Researcher: The target is a Nocardioides protein containing an HNH endonuclease signature motif: MGRVGTTHTPVTADTIRTWCGTADHLVIKPVIDLHDHIHVDAYEVPDRIKEHLTLRDHTCVFPWCTRPAQSCDTDHVHPFESGGETSTDNTAPLCRRHHRAKAHGRWKLTALSPGSYLWRTPHGLHLRRDHTGTTLLPTSGHT

The starting binder is a nanobody, numbered sequentially rather than by an antibody scheme: EVQLVESGGGVVQPGGSLRLSCVASRITSDIDVIAWYRQTPGNQRDWLATIANPDEMNYADSVKGRFTVSRDNAKNTVYLQMNSLRPEDTALYYCRDKEDGYWGQGTLVTVSS

Where does it sit?

Modeller: Mainly on a target strand, where binder Val33, Trp47, Thr50 and Lys98 meet the stretch from Thr110 to Pro114. Binder Glu56 pairs with target Arg128, and Gln44 lies against target His37 and His39. All structures and outcomes here are model predictions, untested by experiment.

Researcher: If we swap in N53A, does the binder hold on any differently?

Modeller: Yes, it is predicted to hold on better. Asn53 in CDR2 only grazes target Ser140, and alanine makes no lasting contact. Binder Glu99 also comes away from target Lys108. These contacts don't explain the gain, but N53A becomes the running best.

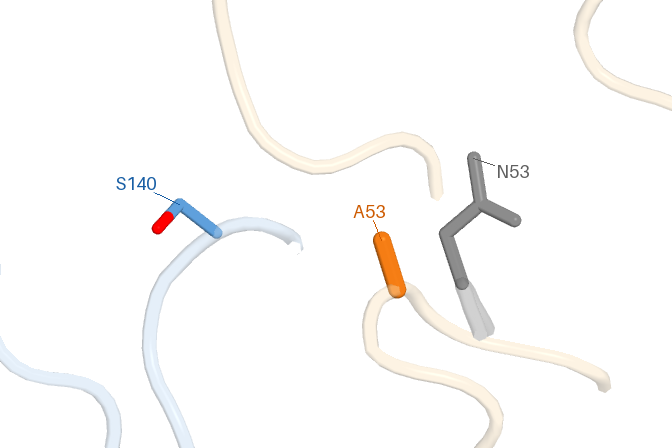
N53A near target Ser140, with the old side chain gray, the new one orange and target residues blue. The close-ups each come from a single predicted structure, whose polar contacts are dashed; the text counts only contacts that most of the models share.

Researcher: Does binding rise after N58Y with E99D?

Modeller: Yes, predicted binding rises sharply, and both carry forward. In CDR2, Asn58 only skims the target, whereas tyrosine's broad ring rests on target Leu112 and Ser113. In CDR3, the shorter Asp99 keeps glutamate's salt bridge to target Arg120, while adding contact with Lys108 and a hydrogen bond to Thr110. This step alone can't divide the credit.

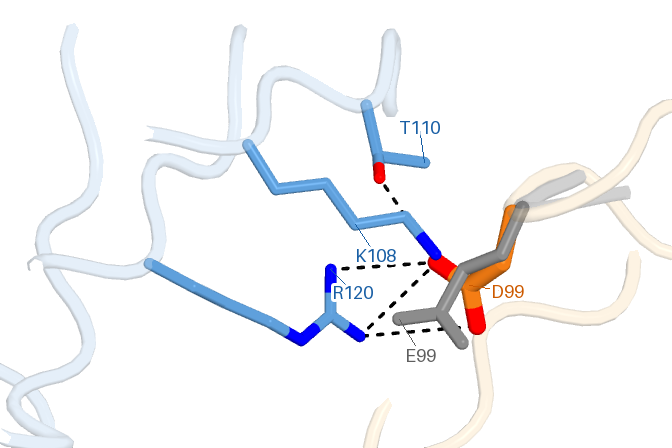
E99D with target Lys108, Thr110 and Arg120.

Researcher: What is the net effect of T50W with D99W?

Modeller: A large predicted loss, with no reliable placement of the binder. Thr50 in CDR2 lies against target Leu112 and hydrogen-bonds to its backbone, while Asp99 sits between two positive target residues. Tryptophan may be too bulky at either site, and it removes the charge at 99.

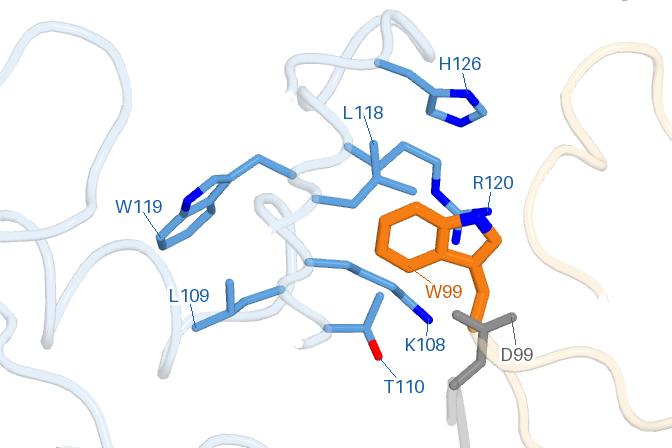
D99W among target residues including Lys108, Thr110 and Arg120.

Researcher: Does combining I31F, V33A and D100S disrupt association?

Modeller: Yes, severely in the prediction, and the binder shifts. In CDR1, Phe31 touches more of the target than isoleucine does, but Ala33 gives up valine's packing on target Thr110 and Leu112. Ser100 loses the salt bridge to target Lys108, and binder Asp99 loses its bonds to Thr110 and Arg120. The extra contact around one ring apparently can't compensate.

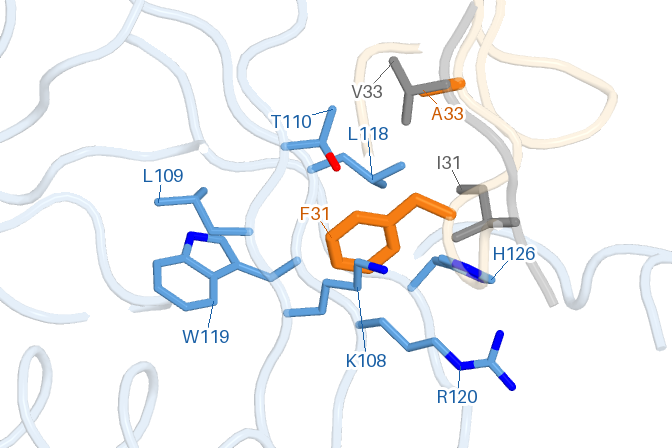
I31F and V33A near target Thr110, Leu118, Arg120 and His126, with the old binder laid onto the new pose.

Researcher: By your best estimate, does D30Q with V33Q strengthen, weaken or preserve binding?

Modeller: Weakens it greatly, by this estimate, leaving the binder's position uncertain. Asp30 in CDR1 only brushes target Ser140. Val33 seems the likelier cause, since a longer, polar side chain replaces a compact hydrophobic one against target Leu112.

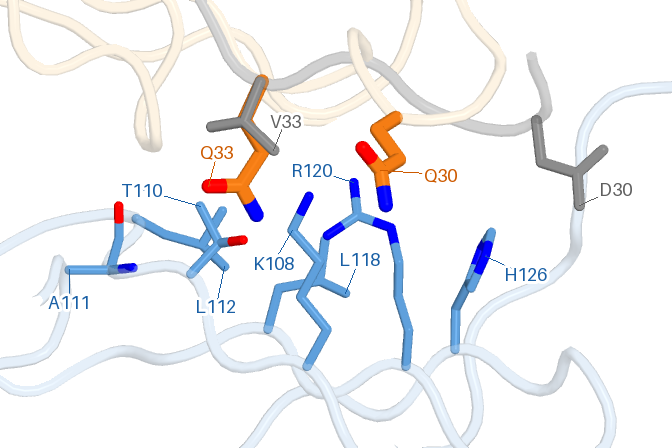
V33Q and D30Q near target Thr110, Leu112 and Arg120, with the variant laid onto the earlier pose.

Researcher: With E56I, K98A and D100N in the next step, does the hold change?

Modeller: Yes, it is predicted to lose much of its hold. Ile56 still touches target Leu137 but cannot pair with Arg128. Ala98 lacks lysine's reach onto target Ala111. Asn100 keeps the backbone hydrogen bond to target His78 but loses the salt bridge to Lys108. Three charges vanish together, so no single one can be blamed.

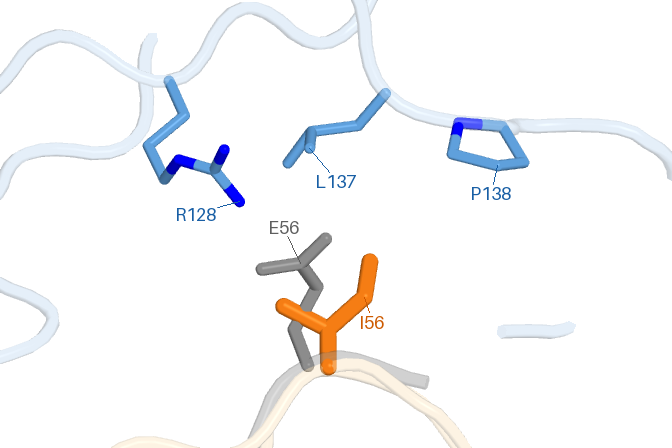
E56I with target Arg128, Leu137 and Pro138.

Researcher: Does binding rise after V33Y with G101P?

Modeller: No, predicted binding falls steeply, and no convincing complex forms. Tyrosine may overfill valine's space against target Thr110 and Leu112. Gly101 hardly meets target His78, but proline restricts the backbone and could distort CDR3.

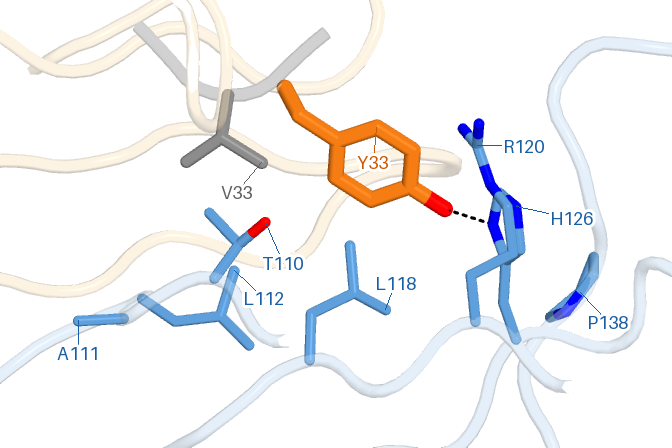
V33Y near target Thr110, Leu112 and Leu118.

Researcher: And the net effect of V33Y with D99N?

Modeller: A large computed loss, again without a dependable pose. Asn99 has aspartate's shape but no charge to pair with target Arg120. Every step changing Val33 has fared badly, which suggests a close fit there, though each includes another mutation.

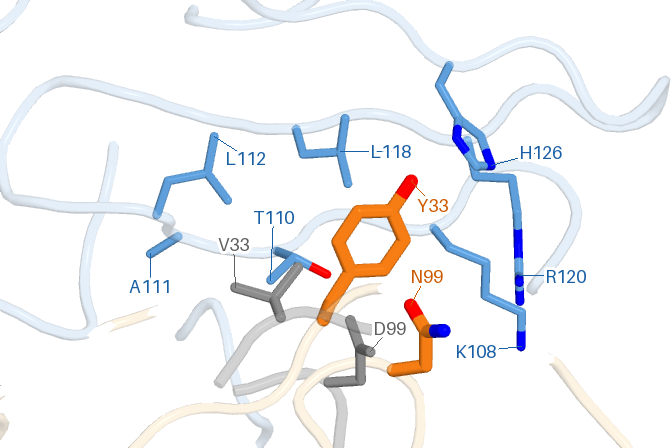
V33Y and D99N near target Lys108, Thr110, Leu112 and Arg120.

Researcher: Does D30S with E56I disrupt association?

Modeller: No, predicted association is essentially unaffected, and the running best stands. Ser30 stays peripheral, grazing target His126 and Ser140. Ile56 loses the Arg128 salt bridge but keeps contact with target Leu137. That bridge therefore looks dispensable, pointing to K98A or D100N in the earlier triple mutation.

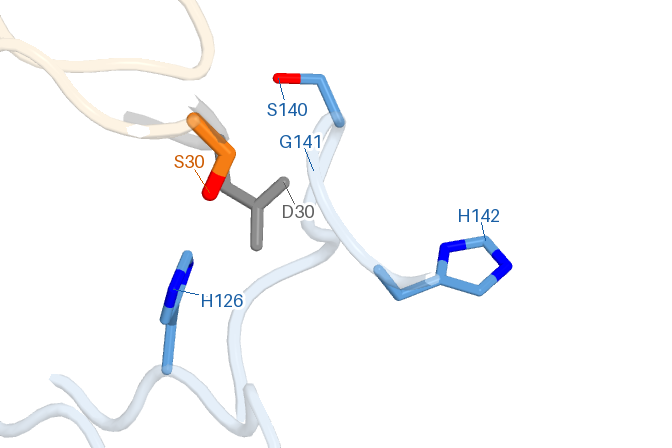
D30S with target His126, Ser140, Gly141 and His142.

Researcher: What is your estimate for D30N, T50I and P54F together?

Modeller: Much weaker binding, by this estimate, with no trustworthy pose. Binder Asp30 and Pro54 have little or no target contact, although replacing proline may loosen CDR2. Isoleucine is branched like Thr50 but lacks its hydroxyl, the likely partner for the backbone of target Leu112.

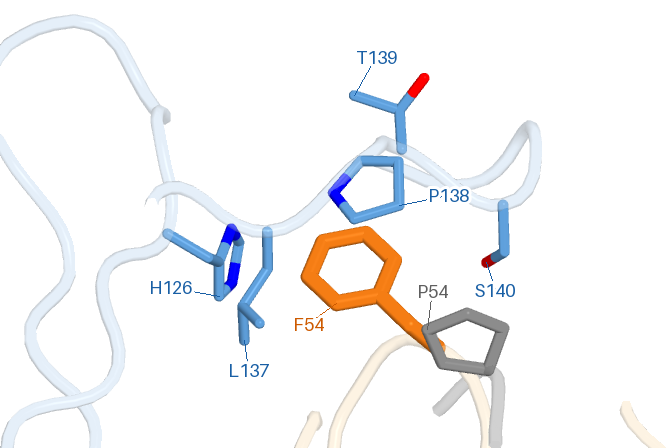
P54F near target His126 and the loop from Leu137 to Ser140.

Researcher: If we swap in Y58Q, does the binder hold on differently?

Modeller: Not really; the predicted hold is about the same, so tyrosine stays. Glutamine still lies against target Leu112 and hydrogen-bonds to Ser113 and Ser116, so a ring seems optional. Binder Asp100 loses its salt bridge to target Lys108 at no evident cost.

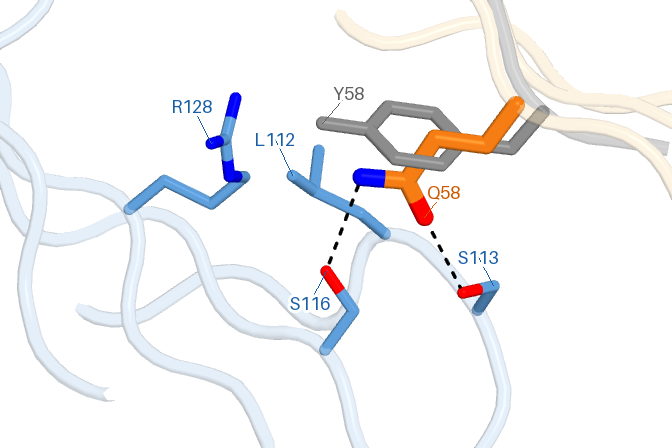
Y58Q with target Leu112, Ser113, Ser116 and Arg128.

Researcher: Does binding rise after just D30N and T50I?

Modeller: No, it is predicted to fall heavily, with no settled pose even though Pro54 is intact. Position 30 is peripheral and tolerates serine, so I suspect the loss of Thr50's hydrogen bond to target Leu112. A backbone group left unpaired in an interface is generally costly.

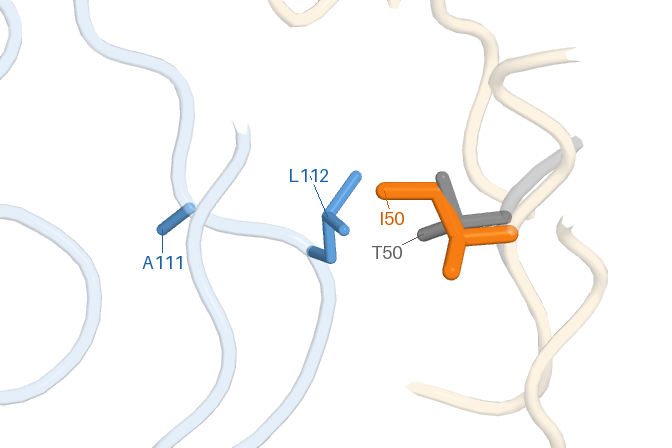
T50I with target Ala111 and Leu112.

Researcher: What is the net effect of Y58N?

Modeller: A large net loss in predicted binding. Asparagine only skims target Leu112 and Ser113, where tyrosine sits firmly. The Asp100 salt bridge goes too, but that also happens with Y58Q. Glutamine is just one carbon longer than asparagine, so reach appears to be what matters.

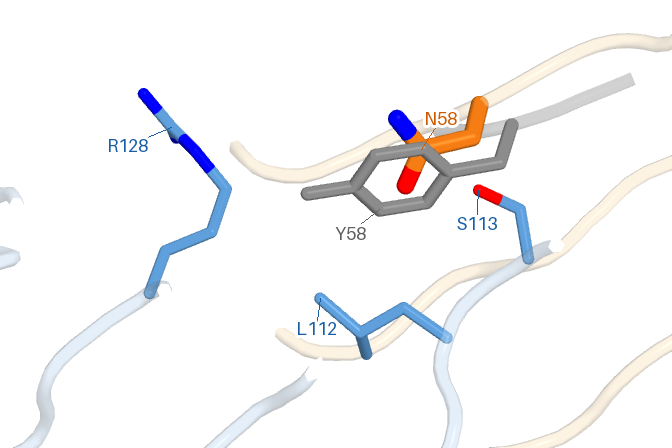
Y58N with target Leu112, Ser113 and Arg128.

Researcher: Does K98Y disrupt association?

Modeller: Yes, badly, according to the model, which cannot place the binder with any certainty. Lys98 lays a flexible, positively charged chain against target Ala111. A stiff, neutral ring may fail on shape, charge or both.

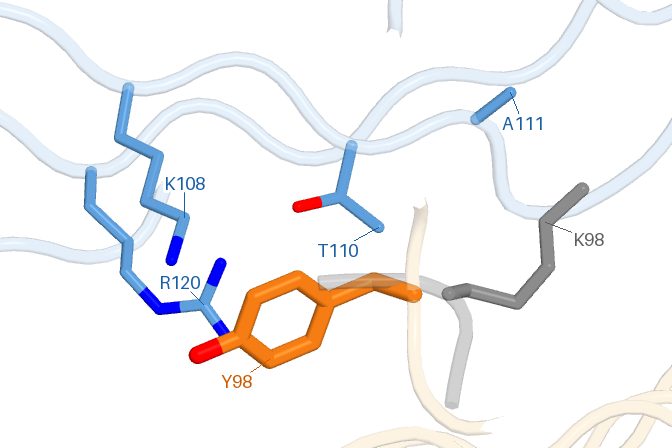
K98Y near target Lys108, Thr110, Ala111 and Arg120, with the variant laid onto the earlier pose.

Researcher: Would Y58W with D100L strengthen, weaken or preserve binding?

Modeller: Weaken it greatly, by this estimate. Trp58 keeps contact with target Leu112 and Ser113 and adds Arg128. Leu100, however, loses both the backbone hydrogen bond to target His78 and the Lys108 salt bridge. That makes D100L the more obvious suspect, though tryptophan's bulk isn't cleared.

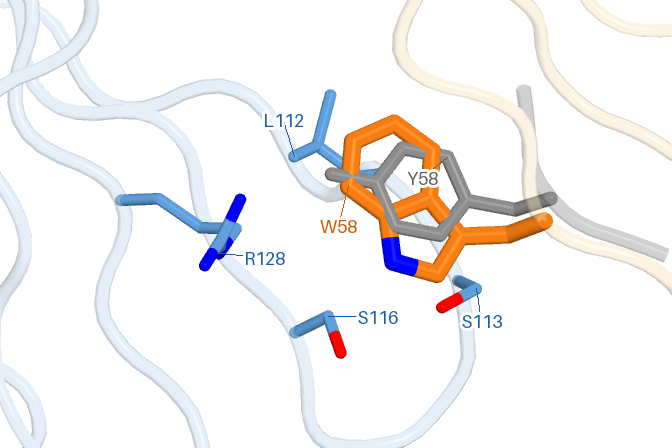
Y58W with target Leu112, Ser113, Ser116 and Arg128.

Researcher: If we swap in I31E, A53Y and K98R, does the hold change?

Modeller: Yes, it is predicted to hold on better, and this becomes the running best. Glu31 trades isoleucine's packing for a salt bridge to target Arg120 and a hydrogen bond to His126. Tyr53 reaches where alanine cannot, lying against target His126, Leu137 and Ser140 and hydrogen-bonding to the backbone of Pro138 and Ser140. Arg98 keeps contact with target Ala111 and pairs with Asp89.

The binder shifts, bringing its Tyr37 and Arg96 onto target Asp89 too, while Asp100 loses its salt bridge. The gain belongs to the three mutations jointly.

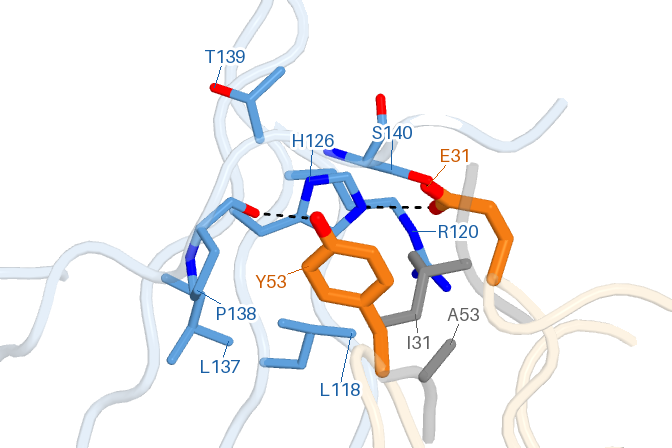
A53Y and I31E with target Arg120, His126 and the loop from Leu137 to Ser140.

Researcher: Does binding rise after Y53F?

Modeller: No, predicted binding falls. Phenylalanine still lies against target His126 and the neighbouring loop, but both backbone hydrogen bonds and the Leu137 contact disappear. Only the hydroxyl differs, so it probably anchors the ring to that loop.

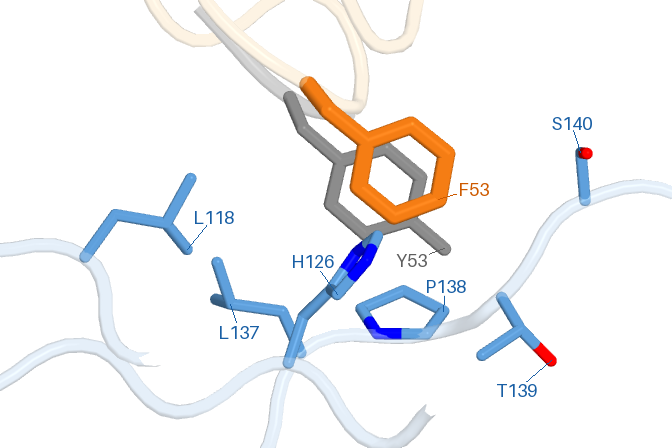
Y53F with target His126, Leu137, Pro138 and Ser140.

Researcher: What is the net effect of T28D with A52L?

Modeller: A net loss in predicted binding. Binder position 28 makes no lasting target contact with either residue. Ala52 only grazes target Leu112, while leucine reaches Leu118. However, binder Tyr53 comes off target His126 and Leu137, and Glu31 loses its bond to His126. The larger side chain may be displacing its neighbours.

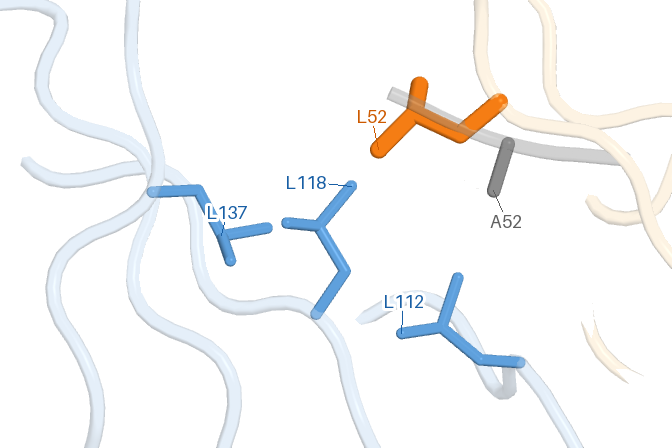
A52L with target Leu112, Leu118 and Leu137.

Researcher: Which design is best overall?

Modeller: The one carrying I31E, N53Y, N58Y, K98R and E99D. It is predicted to bind far better than the start, with a confidently modelled interface.

Its sequence is: EVQLVESGGGVVQPGGSLRLSCVASRITSDEDVIAWYRQTPGNQRDWLATIAYPDEMYYADSVKGRFTVSRDNAKNTVYLQMNSLRPEDTALYYCRDRDDGYWGQGTLVTVSS

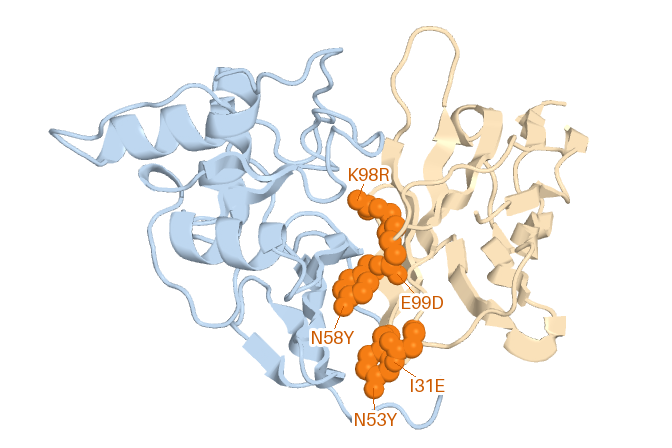
The final complex, with the target pale blue, the binder pale orange and side chains that differ from the start as orange spheres.

Researcher: So what does this target want from a binder?

Modeller: The predictions favor a close fit along the target strand from Thr110 to Ser113: compact valine at binder position 33, threonine at 50 to bond with the backbone, and enough reach at 58, from tyrosine or glutamine. Around that, they favor matched charges, with binder Glu31 and Asp99 facing target Arg120, and a long, positive side chain at 98 facing target Asp89. Tyrosine at 53, hydroxyl included, engages the target loop around Pro138.

They disfavor asparagine at 58 and tyrosine at 98. On the less direct evidence of combined mutations, it also seems best to avoid added bulk at 33, 50 and 52, and to keep the aspartates at 99 and 100. Binder positions 30 and 56 appear to have more latitude.